Designing a nanobody against a Corynebacterium DUF6457 protein

The target is a DUF6457 domain-containing protein from Corynebacterium.

Target sequence: MNARKDENLASAHTWLTTAATSLDLEPSLVNDLMRDILDLTRDVAHGPSRPAAPVTAFLLGLAVGRETSDAEETVALTKSQVHALQAMLKEMS

Starting nanobody, numbered sequentially along its chain: DVQLQESGGGLVQAGGSLRLSCAASGSISSAYVVGWWRQAPGKEREFVARIFPDGEAFLADSVKGRFTISIDSAENTLALQMNRLKPEDTAVYYCFAQRLRKYWGQGTQVTVSS

Backbone model:
């Protein structure tokens, strides 16, 4: 990994931890999910389109949030849904 | 698509046990989150338990310590062991499987008499 990418991830982590707390969400969600969400949005951006990437992440969060308010289950279900969406993207290409 | 069929429901006295099974038409252990929801008369369907492909299981607070969820990959079946049953556990229990959308079984009635 190059140093600028590591610094950007550390900055993103700091901001996201603050945002999660401000939204009354467990900050541990950031550590547990940031990589998975980044991988999904990269795959969406390289596939369907770059503008779709952030909206895909939002739709995923909405769908999972309707299913559970438990932080650990949110992590497990989000990872499951990321993998399902990534599989769908591969099927479409 | 996955087709699901529940069995094992019935009438049981409070404090008793019951084991529900769910047979699936497709492989469920490698790609699907599977589990159980229940619906009592006049209430919304509520989550009971789910188990992920890696074996991690989550149960609703109201059933933790009393219910156990398991999957038999070889028989392609999902089970819910229900112990120390209470009248408030009375409901139709639905098996589900999910990658993105949920697939539901027909439901099996569990009635716990006091």

All structures and effects on binding described here come from computation, not from experiment.

Step 1. The binder's Lys102, in CDR3, forms a salt bridge with target Glu67. What does K102R do?

Result: The edit is predicted to destabilize the complex, so the starting design remains the baseline. Arg102 keeps the bridge, and binder Leu100 even gains packing against target Met88, so the contacts do not explain the loss.

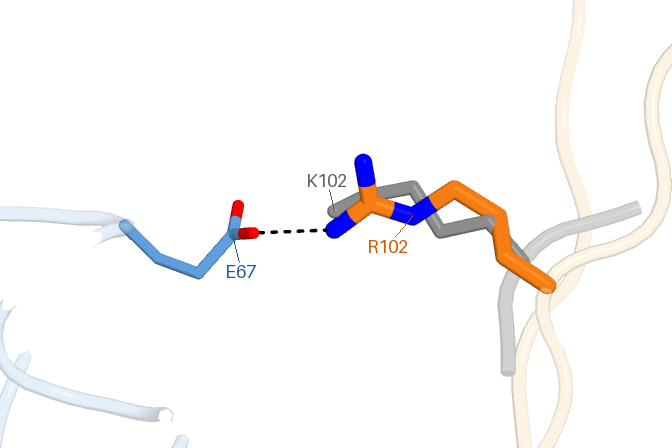
K102R beside target Glu67, with the old side chain gray, the new one orange and target residues blue. Only one of the repeated predictions is pictured each time, with dashes for its possible hydrogen bonds; a bond that most other predictions lack is treated as absent in the text.

Step 2. In the binder's CDR2, Arg50 pairs with target Glu67 and Glu73, while Phe52 rests on target Ala76, Leu77 and Ser80. How does R50M+F52Y fare?

Result: The pair is predicted to destabilize the complex strongly, and no reliable binding pose emerges. Removing a positive charge from between two glutamates is a plausible cause, though the tyrosine may contribute.

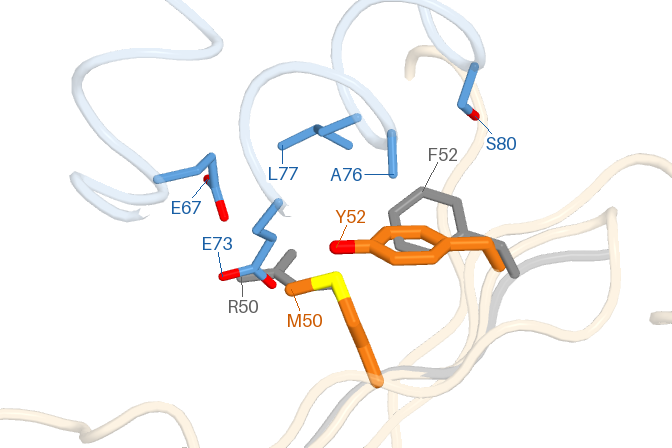
R50M+F52Y laid onto the baseline pose, with target Glu67, Glu73, Ala76, Leu77 and Ser80.

Step 3. Binder Leu100, in CDR3, lies against target Ala84 and Leu85. What happens when L100F puts a ring there?

Result: L100F is predicted to destabilize the complex and is dropped. Phe100 keeps both contacts and also reaches target Met88. The rigid ring may fit this helical surface less comfortably than leucine, despite touching more of it.

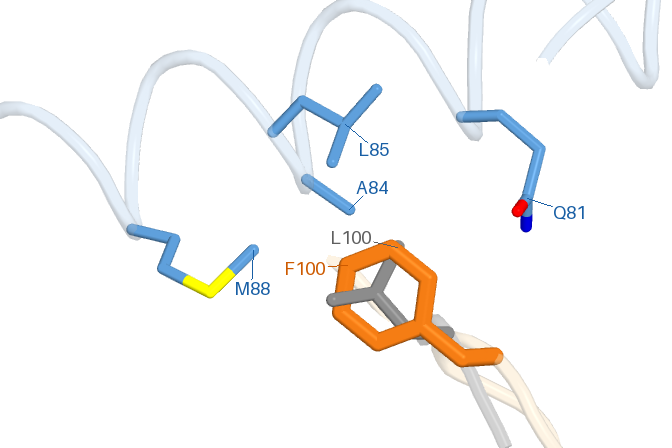
L100F among target Gln81, Ala84, Leu85 and Met88.

Step 4. Binder Arg50 bridges target Glu67 and Glu73, and Arg99 in CDR3 makes a backbone hydrogen bond with target Gln81. What follows from R50Y+R99H?

Result: Strong destabilization is predicted, and the binder cannot be placed with confidence. Both variants lacking Arg50 have now fared badly, which suggests that its charge matters, although neither isolates it.

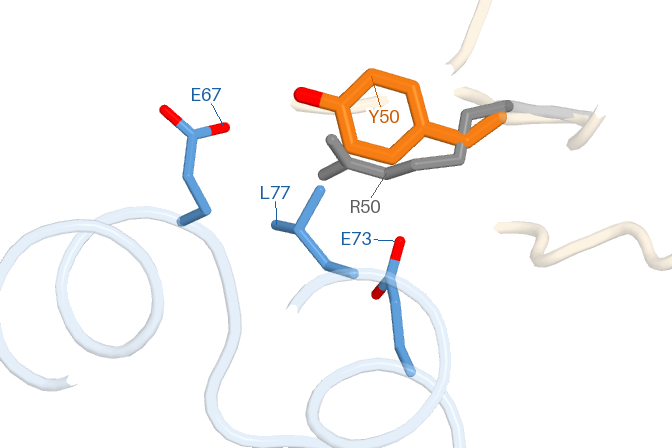
R50Y laid onto the baseline pose, with target Glu67, Glu73 and Leu77.

Step 5. The binder's Phe58, in CDR2, covers target Glu72, Glu73 and Ala76, and its Lys102 pairs with target Glu67. What is the effect of F58A+K102F?

Result: These edits are predicted to destabilize the complex greatly, leaving the pose uncertain. Alanine offers little packing surface and phenylalanine cannot form a salt bridge, so either loss could be responsible.

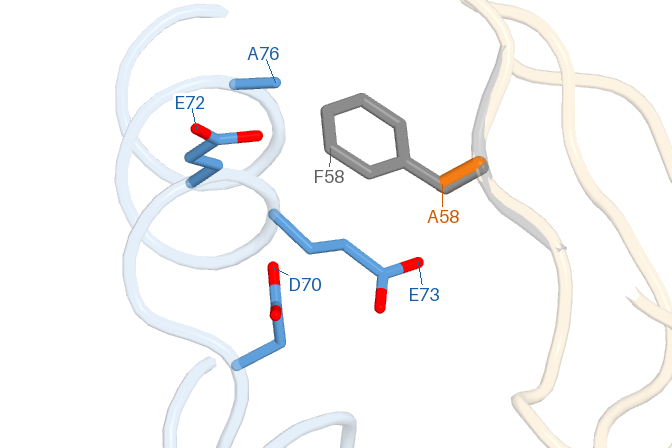
F58A overlaid on the baseline pose, near target Asp70, Glu72, Glu73 and Ala76.

Step 6. Binder Val33, in CDR1, only grazes target Ser80, part of the patch under binder Phe52. How does the complex respond to V33A+F52Y?

Result: The prediction is a large destabilization, with no dependable pose. F52Y also appears in step 2, so its added hydroxyl may be hard to accommodate, but a second edit clouds the reading each time.

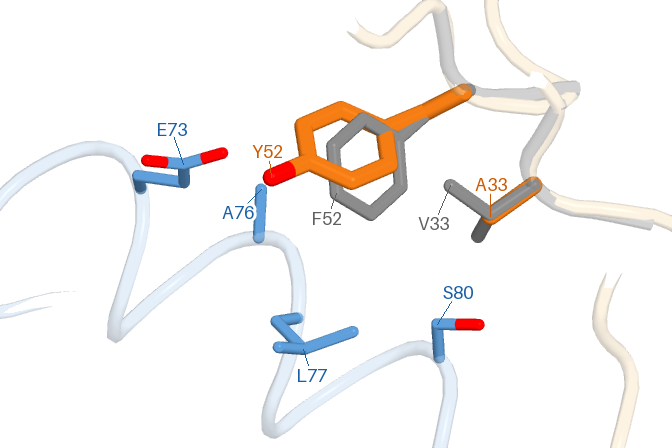
V33A+F52Y laid onto the baseline pose, with target Glu73, Ala76, Leu77 and Ser80.

Step 7. Binder Phe58 meets target Glu72, Glu73 and Ala76, and binder Leu100 meets target Ala84 and Leu85. What if F58Y+L100I replaces each with a close relative?

Result: Together they are predicted to destabilize the complex sharply, and the pose is unresolved. A hydroxyl adds polarity and length, while isoleucine branches nearer the backbone than leucine. Either could upset a close fit.

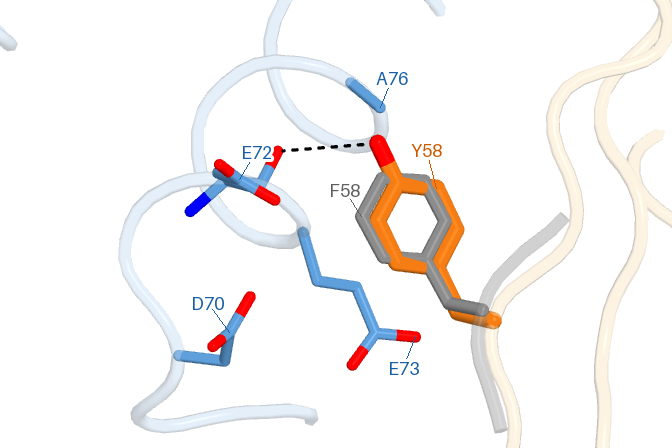
F58Y beside target Asp70, Glu72, Glu73 and Ala76.

Step 8. The baseline is still the starting design, whose Phe52 spans target Ala76, Leu77 and Ser80. What does F52I do?

Result: This edit is predicted to destabilize the complex strongly, and no trustworthy pose remains. Isoleucine is hydrophobic but smaller, so it probably gives up contact that the surrounding loop, as it stands, does not replace.

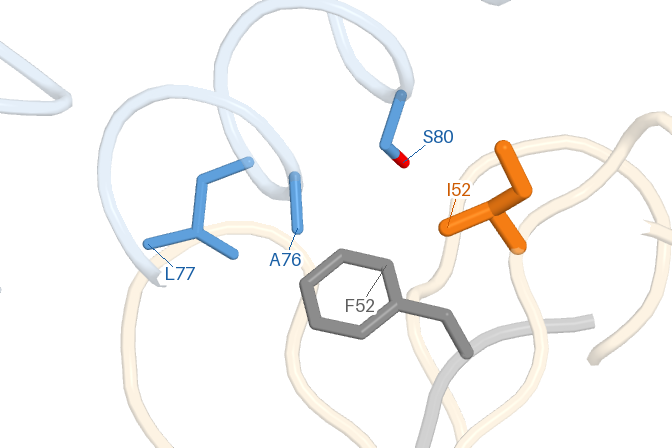
F52I facing target Ala76, Leu77 and Ser80.

Step 9. What about F52I+K102Y, which changes that same ring along with the binder lysine that pairs with target Glu67?

Result: Marked destabilization is again predicted, without a settled pose. Tyrosine cannot keep the salt bridge, but F52I is already costly in this baseline, so the share due to K102Y is unclear.

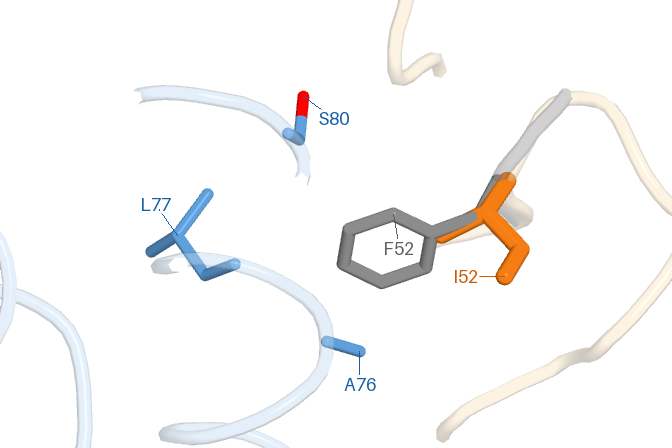
F52I overlaid on the baseline pose, with target Ala76, Leu77 and Ser80.

Step 10. F52T puts a small polar side chain where the binder's ring meets target Ala76, Leu77 and Ser80. How does it compare?

Result: Threonine is predicted to destabilize the complex, though less severely than isoleucine. Its hydroxyl might suit the neighbourhood of target Ser80, but the pose is too uncertain to show this.

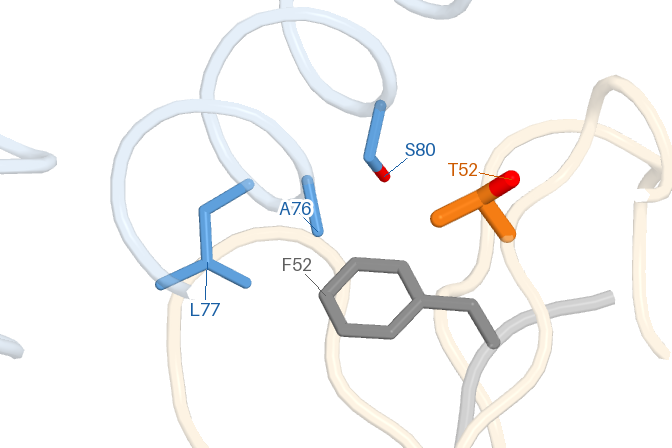
F52T next to target Ala76, Leu77 and Ser80.

Step 11. Binder Phe58 lies across target Glu72, Glu73 and Ala76. What happens with F58I?

Result: The swap is predicted to destabilize the complex greatly, and the binder has no clear placement. Hydrophobicity alone seems insufficient here. A flat ring may cover the alanine and the carbon stems of the glutamates better than a branched chain does.

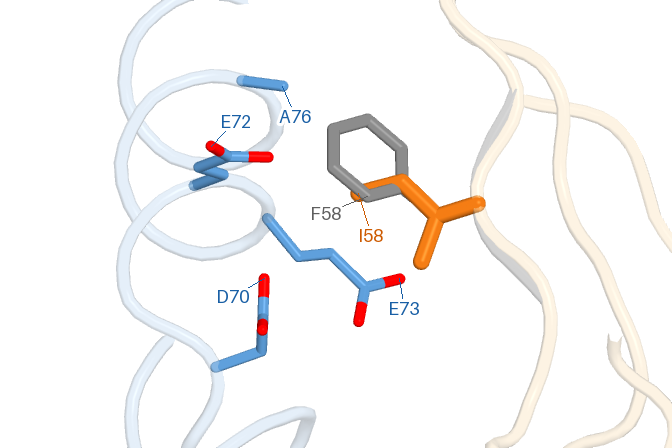
F58I laid onto the baseline pose, with target Asp70, Glu72, Glu73 and Ala76.

Step 12. Binder Val33 brushes target Ser80, and binder Leu100 sits on target Ala84 and Leu85. Where does V33A+L100R lead?

Result: It leads to strong predicted destabilization and an unreliable pose. Arginine brings a charge to a nonpolar patch, which is a likely penalty, though an effect of V33A cannot be excluded.

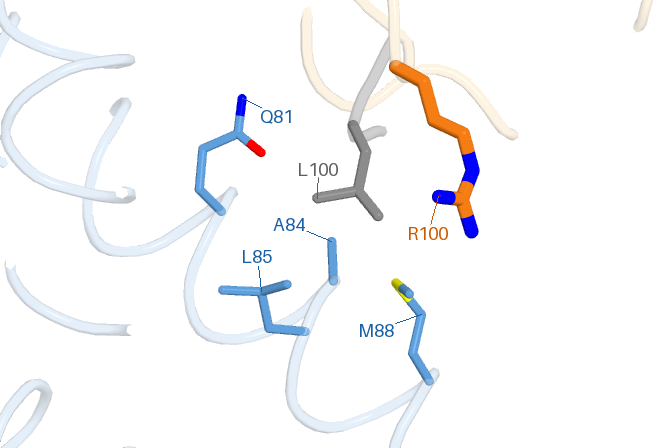
L100R among target Gln81, Ala84, Leu85 and Met88.

Step 13. What does F58V do to the binder's contact with target Glu72, Glu73 and Ala76?

Result: Valine is predicted to destabilize the complex severely, with no pose firm enough to interpret. This agrees with step 11 and supports the inference that position 58 needs the breadth of its ring.

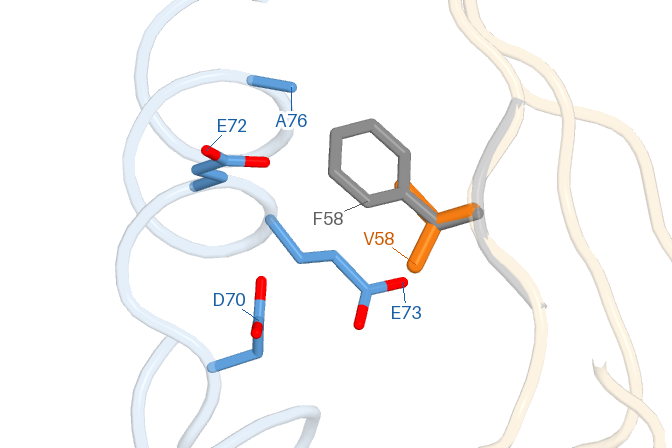
F58V overlaid on the baseline pose, near target Asp70, Glu72, Glu73 and Ala76.

Step 14. Binder Phe52 contacts target Ala76, Leu77 and Ser80, while Gln98 in CDR3 only just reaches target Gln81. How does F52L+Q98L fare?

Result: A large destabilization is predicted, and the binding geometry is undetermined. Leucine at 52 may lose coverage much as isoleucine seems to. The effect of removing the glutamine's amide cannot be separated from that.

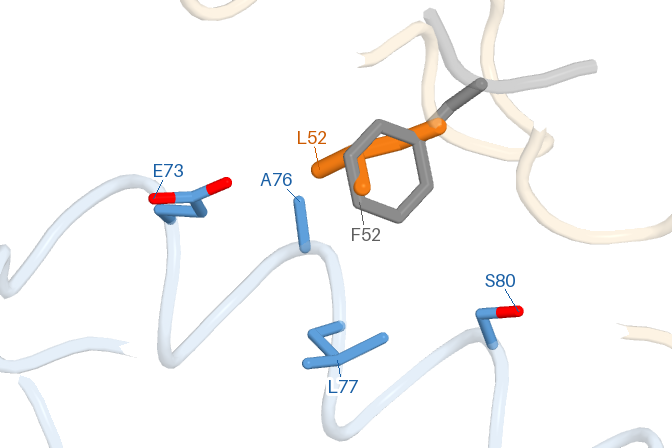
F52L laid onto the baseline pose, with target Glu73, Ala76, Leu77 and Ser80.

Step 15. Binder Phe58 rests on target Glu72, Glu73 and Ala76, and binder Arg99 has a backbone hydrogen bond with target Gln81. What comes of F58I+R99K?

Result: The combination is predicted to destabilize the complex strongly and yields no convincing pose. F58I does the same by itself, so this step says little about lysine at 99.

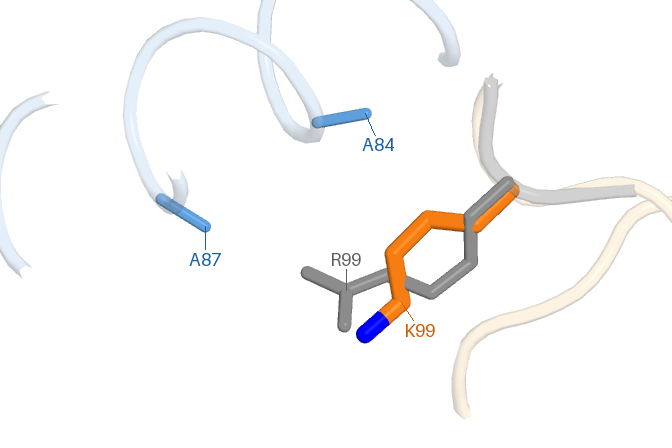
R99K overlaid on the baseline pose, near target Ala84 and Ala87.

Step 16. The binder's Phe52 and Phe58 share target Ala76 and together cover the helix from target Glu72 to Ser80. What if F52L+F58I makes both aliphatic?

Result: Substantial destabilization is predicted, again without a defined pose, and the starting design stays the baseline. Shrinking both side chains probably leaves too little surface against the helix.

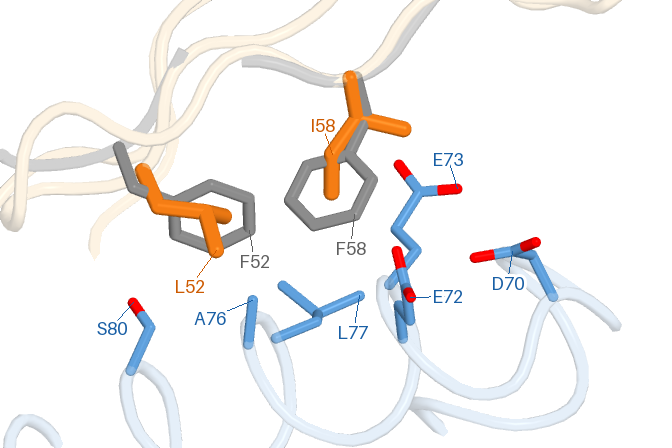
F52L+F58I laid onto the baseline pose, with target Glu72, Glu73, Ala76, Leu77 and Ser80.

Step 17. Binder Glu56, in CDR2, makes only glancing contact with target Ala76. What does reversing its charge with E56K do?

Result: E56K is predicted to stabilize the complex and joins the baseline. Lys56 lightly touches target Glu72. With so little direct contact, the gain is probably electrostatic, since a positive charge replaces a negative one beside an acidic stretch of the target.

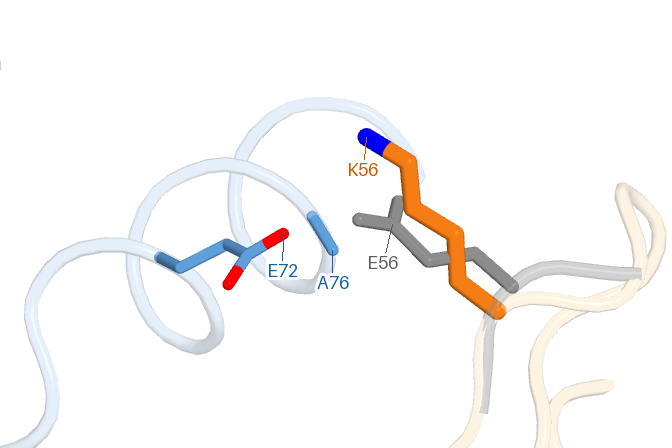
E56K near target Glu72 and Ala76.

Step 18. Binder Phe52 lies on target Ala76, Leu77 and Ser80, while its CDR2 neighbour Pro53 has no lasting contact with the target. How does F52I+P53D fare?

Result: The pair is predicted to stabilize the complex, and both edits are carried forward. Ile52 keeps the packing against target Ala76 and Leu77, while Asp53 takes over target Ser80 with a hydrogen bond. In CDR3, Gln98 gains a hydrogen bond to target Gln81, Arg99 a salt bridge to target Glu91, and Leu100 contact with target Met88. Binder Arg50 stops packing against target Glu73 but keeps the salt bridge.

Compare step 8, where F52I is very costly. The aspartate may make up for the contact that isoleucine gives up, and removing proline may let the loop settle differently. However, P53D is not tested alone and Lys56 is now present, so the credit belongs to the combination.

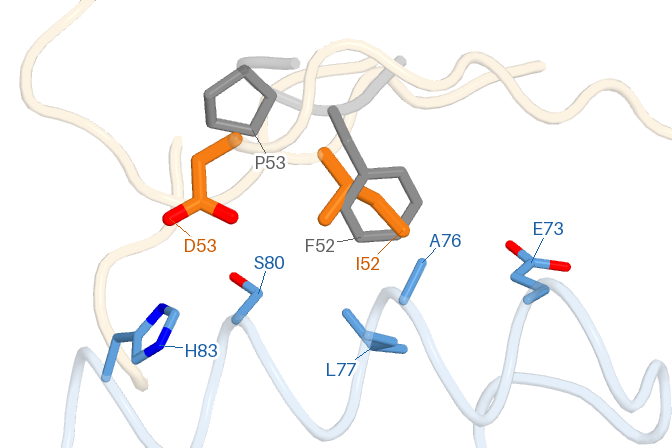
F52I+P53D with target Glu73, Ala76, Leu77, Ser80 and His83.

Step 19. In this baseline, binder Lys56 forms a salt bridge with target Glu72, and binder Leu100 nestles against target Ala84, Leu85 and Met88. What is the effect of K56N+L100I?

Result: These edits are predicted to destabilize the complex and are not kept. Asn56 has no consistent target contact, Ile100 retains only target Ala84, and binder Gln98 loses its hydrogen bond to target Gln81. The lost charge pair and the reduced packing could both contribute.

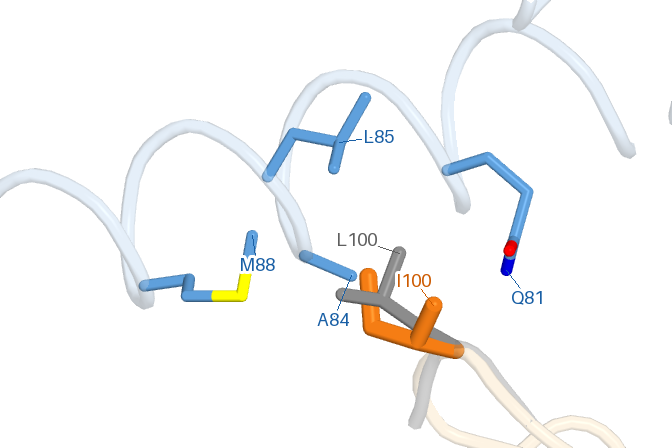
L100I among target Gln81, Ala84, Leu85 and Met88.

The best design overall is that of step 18, carrying F52I+P53D+E56K. Relative to the start, these edits are predicted to stabilize the complex greatly, and the interface is modelled with moderate confidence.

Final sequence: DVQLQESGGGLVQAGGSLRLSCAASGSISSAYVVGWWRQAPGKEREFVARIIDDGKAFLADSVKGRFTISIDSAENTLALQMNRLKPEDTAVYYCFAQRLRKYWGQGTQVTVSS

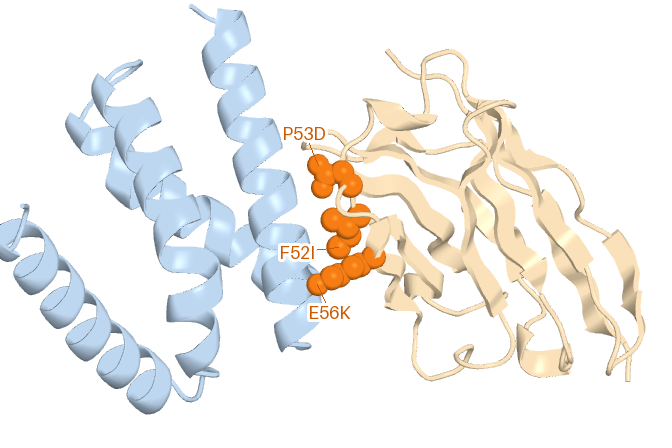
The whole final complex, with the target pale blue, the binder pale orange and the side chains changed by F52I+P53D+E56K as orange spheres.

What does this target want from a binder? The predictions favor positive charge facing its acidic patch: binder Arg50 with target Glu67 and Glu73, binder Lys56 with target Glu72, and binder Lys102 with target Glu67. They also favor phenylalanine at binder position 58, lying across target Glu72, Glu73 and Ala76.

Further along the helix, they favor a hydrophobic side chain at binder position 52 against target Ala76 and Leu77, together with a partner for target Ser80. Phe52 serves both roles, while the best design divides them between Ile52 and Asp53. In that design, binder Tyr32 in CDR1 also makes a backbone hydrogen bond with target Ser80 and leans on target His83 and Ala84. CDR3 holds the far end, with Leu100 on the nonpolar patch of target Ala84, Leu85 and Met88, Gln98 and Arg99 hydrogen bonded to target Gln81, and Arg99 paired with target Glu91.

The predictions argue against small or branched side chains at binder position 58, glutamate at 56, arginine at 102, phenylalanine at 100, and shrinking Phe52 in an otherwise unchanged loop. Replacing Arg50, or putting isoleucine or arginine at 100, also looks unfavorable, though that evidence comes only from paired edits.